Student: The target is bacterial shikimate kinase, and its sequence is: MEQKNLVITGLMGSGKTTLGKLVAKKLNRDFVDTDEYLVTKFGSAADILNQPDGDDLFRLTEEKVALDLSKERNLVISTGGRFMLNQRNIDLMRENGKIYCLQADLSEIVNRLIASSGETYRPRFAKAENKLELMEWLEKQSAPYYSQFKKIDTSGRPTEEISSEIVNLFESQN
The starting design, a small 79-residue binder, reads: MPLSPEQREFIRLLREAARGAGLPLAHVDISPRGAMLIEFPDGDVVNLHAPPERQERARKEPEAMAEIVEEIRERLRAR

In silico complex, binder last:
Amino acid sequence: MEQKNLVITGLMGSGKTTLGKLVAKKLNRDFVDTDEYLVTKFGSAADILNQPDGDDLFRLTEEKVALDLSKERNLVISTGGRFMLNQRNIDLMRENGKIYCLQADLSEIVNRLIASSGETYRPRFAKAENKLELMEWLEKQSAPYYSQFKKIDTSGRPTEEISSEIVNLFESQN
Amino acid sequence: MPLSPEQREFIRLLREAARGAGLPLAHVDISPRGAMLIEFPDGDVVNLHAPPERQERARKEPEAMAEIVEEIRERLRAR
């Protein structure tokens, strides 16, 4: 029997990749990060954005990633920070998948990002003078899109509990 | 964003010209300002820029379309 993809989205620092990998392990599924997929197939985001009309090209590239992954089955997918700020990508991911949006207190997200800054380079976050205001702005920009998704609160919870909740919800909705 | 009728006609003619030149295209998409993403049957990808004025010339003039097909080939070889 065909099984839908399990898609995990949310703001940067919300734990998408960490939880996505744990969920994929629990389900014995392959894991795909859309940012990693994009770089492997199309090259670095910086190179794309440096092309003429690079913002447009990057949007087309993310749409192609969504199209490619919409044809796959039985994946756990974590999305890049801007990937789901595009209704076409949402529709493609939803056609053959279930979408869960991670939610956490923004101050907790900021603290996680500061604590992990040497592990992942995030230049926009690194350069921001007021990191909480940046995260508030990003939350506001994403709200019209993220309002469509089932929310999973992650604040103050261990990842084992959250990953089990996601697996249980996914299995009950299939 | 849905493609305009002009963009759809441009893509149709581009695919025909590319096929005739031995360069079949598996996926073609274009932004309103002319950023293009092209995928080949083997999964290779290239990008290029064809603004609306270039698209219009290519819809009307076979030589202008051939220039775009040759640019696609050159970018594929440069990868």
Every structure and every effect on binding discussed here is computed, inferred from how a structure prediction model rates the interface, and nothing has been measured.

Student: The first design combines I30R and E39Q. Ile30 sits on the binder's first strand and Glu39 on its second. What do these mutations do?

Tutor: Together they are predicted to diminish binding severely, so the reference stays as it is. In the reference, binder Glu39 forms salt bridges with target Lys41 and Lys64, although it also sits near the like-charged Asp68. Binder Ile30 only grazes target Leu60. With both mutations the model no longer settles on a clear pose, so there are no new contacts to read. A likely factor is that Gln39 has no charge to offer the two lysines, but I30R changes at the same time and its share is unknown.

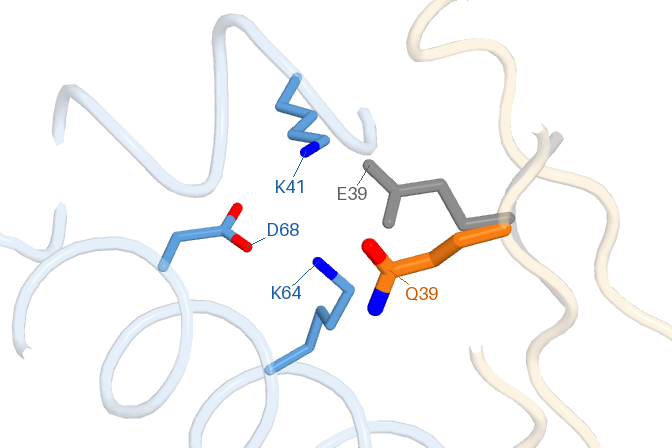
E39Q with the variant laid onto the earlier design's pose: old side chain gray, new one orange, and target residues Lys41, Lys64 and Asp68 blue. Each close-up shows one of several predicted models, with close polar atoms joined by dashes; the discussion ignores those that don't recur across predictions.

Student: Next comes R77E alone, on the binder's third helix. It swaps a positive charge for a negative one. Does that matter?

Tutor: Binding is predicted to stay about the same, and the mutation is not carried forward. Neither Arg77 nor Glu77 keeps a lasting contact with the target. This position probably lies too far from the interface for its charge to count.

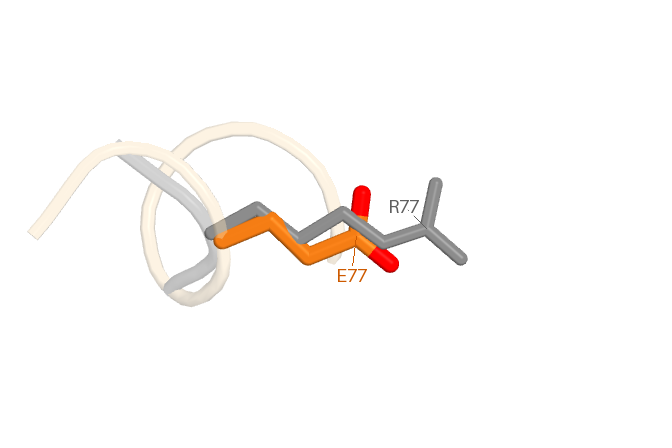
R77E, with no target residue close enough to be drawn.

Student: The third design has D29N on strand 1, A35S on strand 2 and V45N on strand 3. All three positions touch the target. How does the set fare?

Tutor: It is predicted to diminish binding, and the reference is kept. The contacts are mixed. Binder Asp29 rests against target Leu60, near the like-charged Glu63, and pairs with target Arg88. Asn29 keeps Leu60 and gains a hydrogen bond to Glu63, but loses the salt bridge. Ser35 still touches target Leu57 but no longer Asp56. Asn45 hydrogen-bonds to the backbone of target Lys41 and stays against Phe42, while giving up Val45's side-chain packing on Lys41. Binder His49 also loses its packing on Asp53. The losses may outweigh the gains, but the design can't say which mutation costs most.

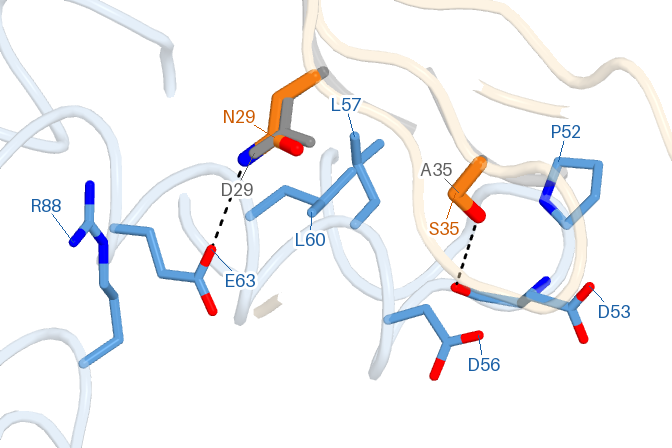
A35S and D29N near target residues Pro52, Asp53, Asp56, Leu57, Leu60, Glu63 and Arg88.

Student: Now R33I, A35P and N47S. Arg33 is in a loop, Ala35 on strand 2 and Asn47 on strand 3. What happens here?

Tutor: This trio is predicted to weaken binding greatly, and none of it is kept. Binder Arg33 makes salt bridges with target Asp53 and Asp56, Ala35 nestles against Asp56 and Leu57, and Asn47 also touches Leu57. After the change, no clear pose emerges. Ile33 cannot pair with the two aspartates, which plausibly contributes, but the three mutations cannot be told apart.

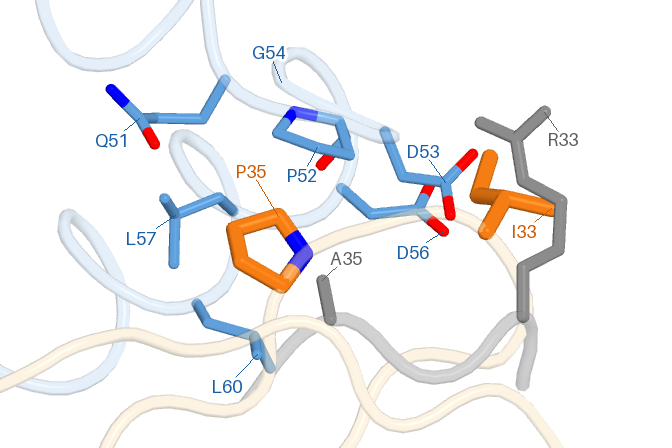
A35P and R33I, the variant laid onto the earlier design's pose, near target residues Gln51, Pro52, Asp53, Gly54, Asp56, Leu57 and Leu60.

Student: The next design pairs R33M with L37F. Leu37 is on strand 2, facing target Phe42, Leu60 and Lys64. Would a larger aromatic ring help there?

Tutor: Not in this pairing, which is predicted to diminish binding, so the reference is unchanged. The binder moves to a different place on the target: Met33 now leans on target Glu133, and Phe37 on Met12 and Leu134. The original contacts of both residues are gone. Losing Arg33's charge may loosen the hold on Asp53 and Asp56, but L37F could equally be behind the shift.

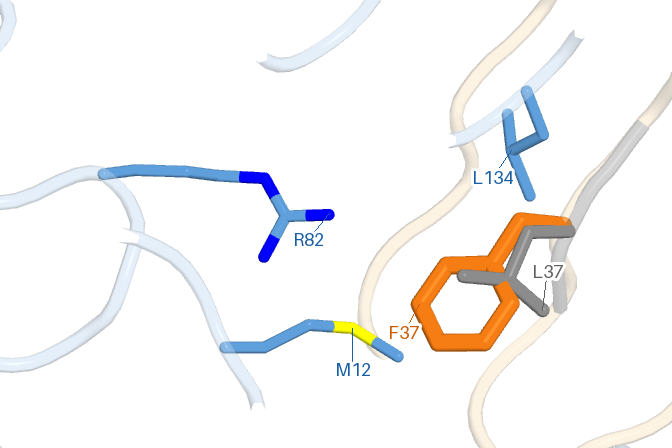
L37F, with the old binder laid onto the new pose, near target residues Met12, Arg82 and Leu134.

Student: F40L is tested by itself. Phe40 is on strand 2, and it has no lasting contact with the target. What is the effect?

Tutor: This mutation is predicted to boost binding, and F40L joins the reference. The contacts don't explain why. Leu40 doesn't reach the target either, and nearby Val45 even loses its packing on target Lys41. An effect within the binder itself is possible, but the contacts cannot show it.

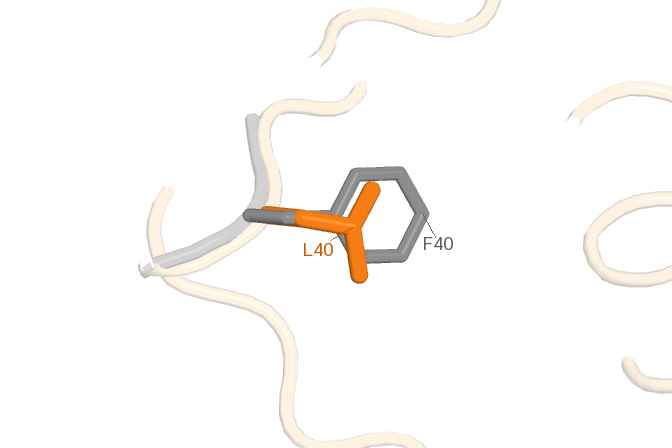
F40L, with no target residue close enough to be drawn.

Student: Building on that, the next design adds H27Y on strand 1, plus V46T and N47S on strand 3. His27 lies against target Lys64. What changes?

Tutor: The set is predicted to improve binding, and all three mutations are carried forward. Binder Tyr27 keeps Lys64 and also reaches target Leu67, which suits a larger aromatic side chain. Ser47 holds on to Leu57, as Asn47 did, and Thr46 has no target contact, like Val46 before it. Elsewhere, binder Leu37 gains target Thr61, and Val45 regains Lys41. Tyr27's wider reach is a reasonable explanation, though the three mutations were not separated.

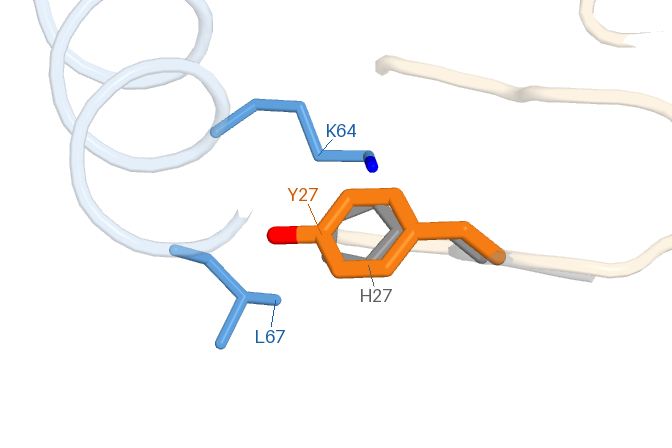
H27Y near target residues Lys64 and Leu67.

Student: Next are R8E on helix 1, D29N on strand 1 and V45T on strand 3. Asp29 still sits near the like-charged target Glu63. Does Asn29 help now?

Tutor: The design is predicted to bind about as well as the reference, so it isn't adopted. Asn29 keeps target Leu60 and replaces the like-charge clash with a hydrogen bond to Glu63. Thr45, however, stays on Phe42 and loses Lys41. Residue 8 has no lasting target contact in either form. A small gain and a small loss may cancel, but that is only a guess.

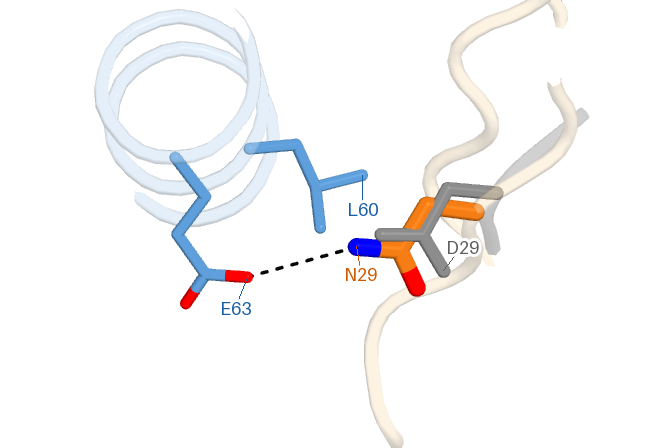
D29N near target residues Leu60 and Glu63.

Student: Then E16R on helix 1, K60A on helix 2 and E70R on helix 3. The first and last reverse a charge, and the middle one removes it. Any effect?

Tutor: Little or none: predicted binding holds steady, and the reference stays. None of the three residues has a lasting contact with the target, before or after. Being away from the interface probably makes them tolerant of such changes.

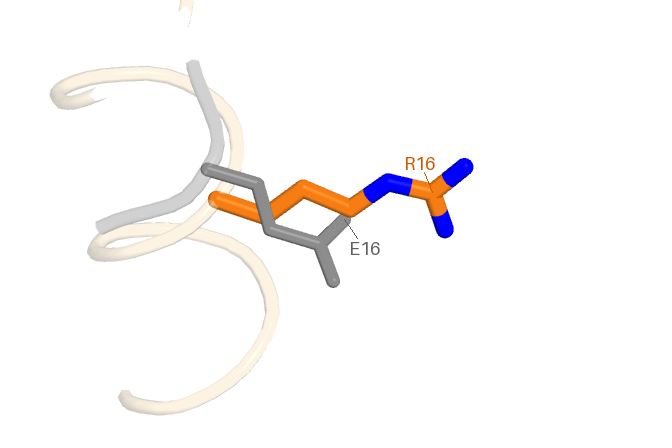
E16R, with no target residue close enough to be drawn.

Student: The next set is S31N on strand 1, A35G on strand 2 and H49E on strand 3. All three residues sit near the target's acidic Asp53 and Asp56. How does it turn out?

Tutor: It is predicted to diminish binding sharply, and nothing is kept. In the reference, binder Ser31 hydrogen-bonds to target Asp56, Ala35 packs against Asp56 and Leu57, and His49 hydrogen-bonds to Asp53 while resting on Pro52. The variant gives no clear pose. Glu49 would bring a negative charge close to acidic Asp53, a plausible source of trouble, but S31N and A35G may matter as well.

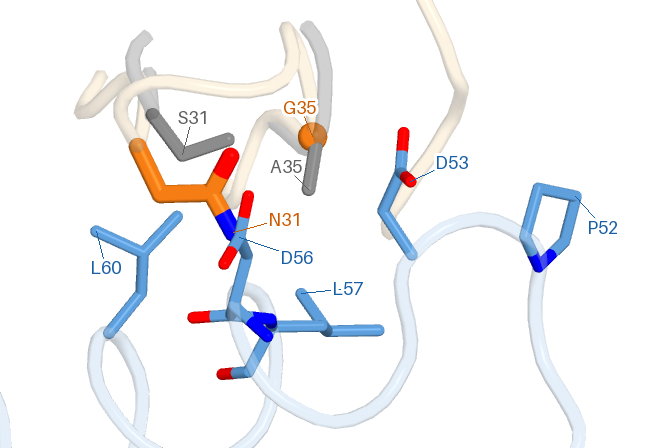
S31N and A35G, the variant laid onto the earlier design's pose, near target residues Pro52, Asp53, Asp56, Leu57 and Leu60.

Student: V45T returns, this time with P41E, which is in a binder loop without lasting target contact. Does the new partner change the result?

Tutor: This pair is predicted to strengthen binding, and both mutations enter the reference. Here binder Thr45 keeps its packing on target Lys41 and Phe42 and adds a hydrogen bond to the backbone of Lys41. A small side chain that is both polar and partly nonpolar can do both jobs. Glu41 itself makes no lasting contact. Since V45T brought no gain in its earlier set, where it lacked that hydrogen bond, the credit can't be given to Thr45 alone.

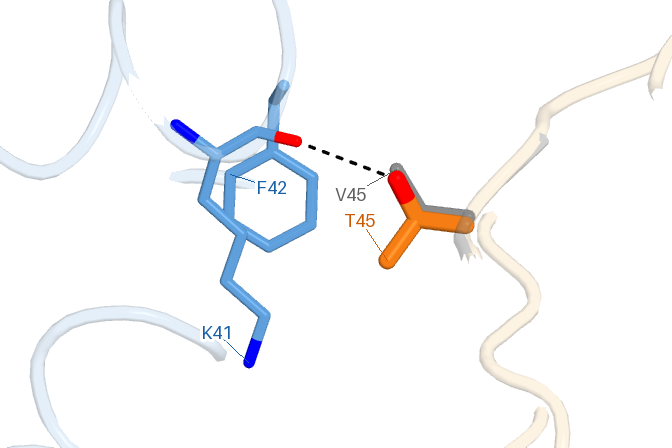
V45T near target residues Lys41 and Phe42.

Student: M1Q is tried alone, at the binder's first residue, in a loop. Met1 just reaches target Arg59. Is that touch worth keeping?

Tutor: It seems not to matter: predicted binding is essentially unchanged, and Met1 stays in the reference. Gln1 loses the faint contact with Arg59 and gains nothing lasting. So slight a touch probably contributes little.

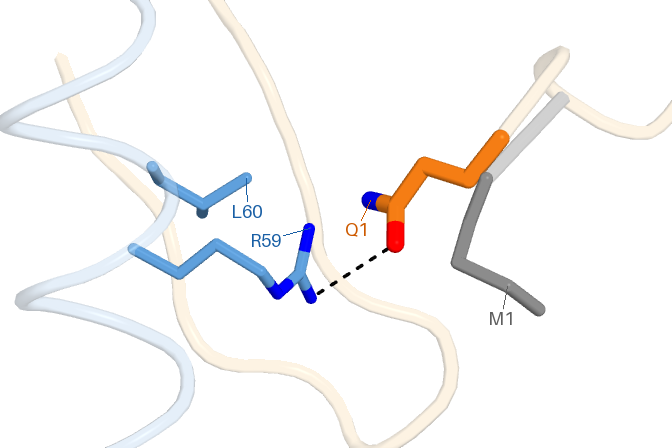
M1Q near target residues Arg59 and Leu60.

Student: Now R33N in the loop, A35V on strand 2 and H49W on strand 3. That gives a smaller polar residue, a slightly larger nonpolar one and a large aromatic one. What is the outcome?

Tutor: The combination is predicted to diminish binding drastically, and the reference stands. No clear pose is found, so the salt bridges from binder Arg33 to target Asp53 and Asp56, Ala35's packing and His49's hydrogen bond to Asp53 all lose their support. Asn33 is polar but uncharged, so it cannot replace Arg33's salt bridges. That is a likely contributor, not a proven one, because three positions change together.

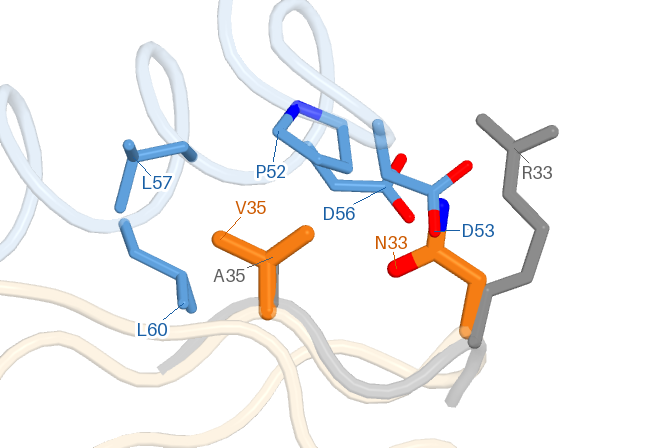
A35V and R33N, the variant laid onto the earlier design's pose, near target residues Pro52, Asp53, Asp56, Leu57 and Leu60.

Student: D29Y on strand 1 comes with R75K on helix 3. Tyr29 would remove the negative charge beside target Glu63. Is that an advantage?

Tutor: Not here: the pair is predicted to reduce binding, and it is set aside. Tyr29 still packs against target Leu60 and no longer places a like charge near Glu63. Lys75 brushes target Gln51 just as Arg75 did. The contacts therefore don't explain the loss.

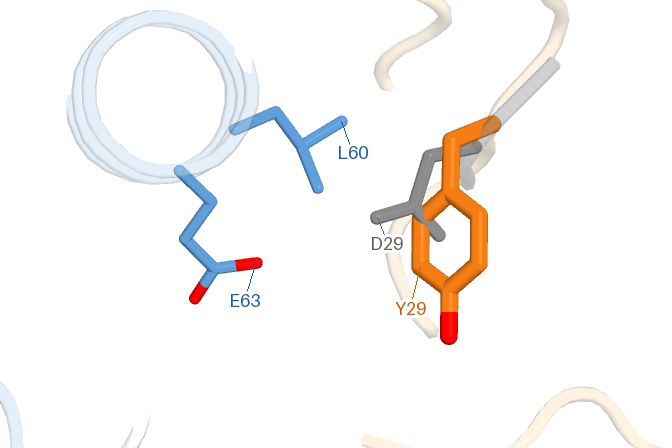
D29Y near target residues Leu60 and Glu63.

Student: Finally, E39W alone, on strand 2. It puts a large aromatic side chain where Glu39 meets two lysines. What follows?

Tutor: It is predicted to diminish binding severely, so Glu39 remains. The salt bridges to target Lys41 and Lys64 have no counterpart in Trp39, and no clear pose results. As this mutation stands alone, the loss belongs to position 39. Losing the negative charge is the likely reason, though Trp's bulk may add to it.

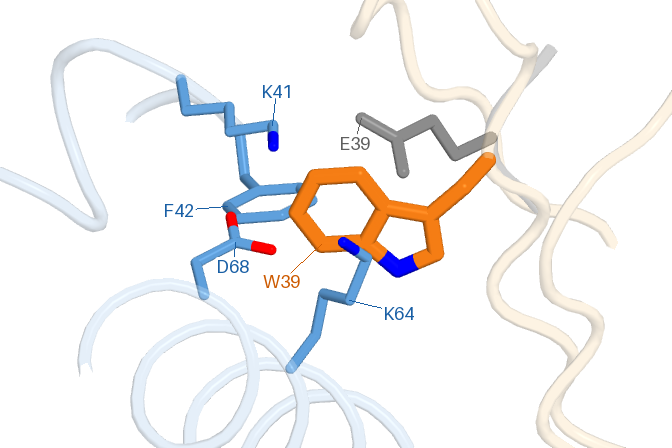
E39W, the variant laid onto the earlier design's pose, near target residues Lys41, Phe42, Lys64 and Asp68.

Student: Which design is the overall best, then?

Tutor: It is the one carrying H27Y, F40L, P41E, V45T, V46T and N47S, predicted to bind far better than the start. Its sequence is: MPLSPEQREFIRLLREAARGAGLPLAYVDISPRGAMLIELEDGDTTSLHAPPERQERARKEPEAMAEIVEEIRERLRAR

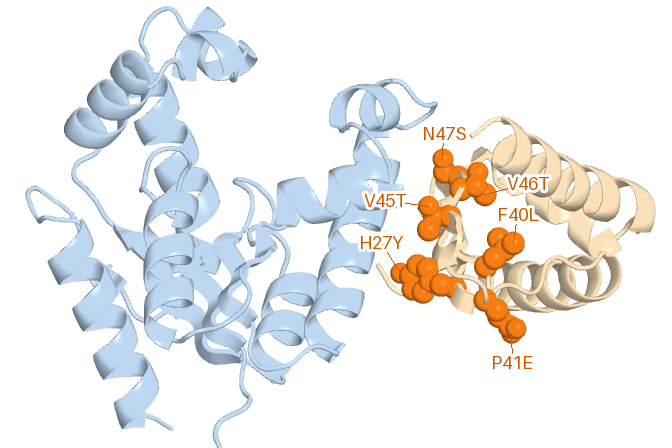
The whole complex, target pale blue and binder pale orange, with the side chains that differ from the start as orange spheres.

Student: What does this target want from a binder?

Tutor: The predictions favor matching charges at the two ends of the site. Near target Lys41 and Lys64, the binder wants an acid at position 39. E39W fails alone, and E39Q fails alongside I30R. Near target Asp53 and Asp56, the favored residue is Arg33; every design that replaces it with a neutral residue does worse, though always with other mutations present.

Between them, the nonpolar surface around Phe42, Leu57 and Leu60 suits Leu37, with small residues at 35 and 47. Ser, Pro, Gly and Val at 35 all appear in weaker designs, so Ala is the safer choice, without being proven best. Ser31 and His49 serve the acidic side through hydrogen bonds, and it seems wise to avoid an acid at 49. Tyr27 fits beside Lys64 and Leu67, and Thr45 fits Lys41 and Phe42, but both arrived with other mutations. At 29, Asn looks tolerable in one set, while designs with Tyr there, or with Asn in another set, do worse.

Away from the interface, many changes are predicted to be neutral. F40L is a reminder that a residue without target contact can still matter, even when the contacts don't say why.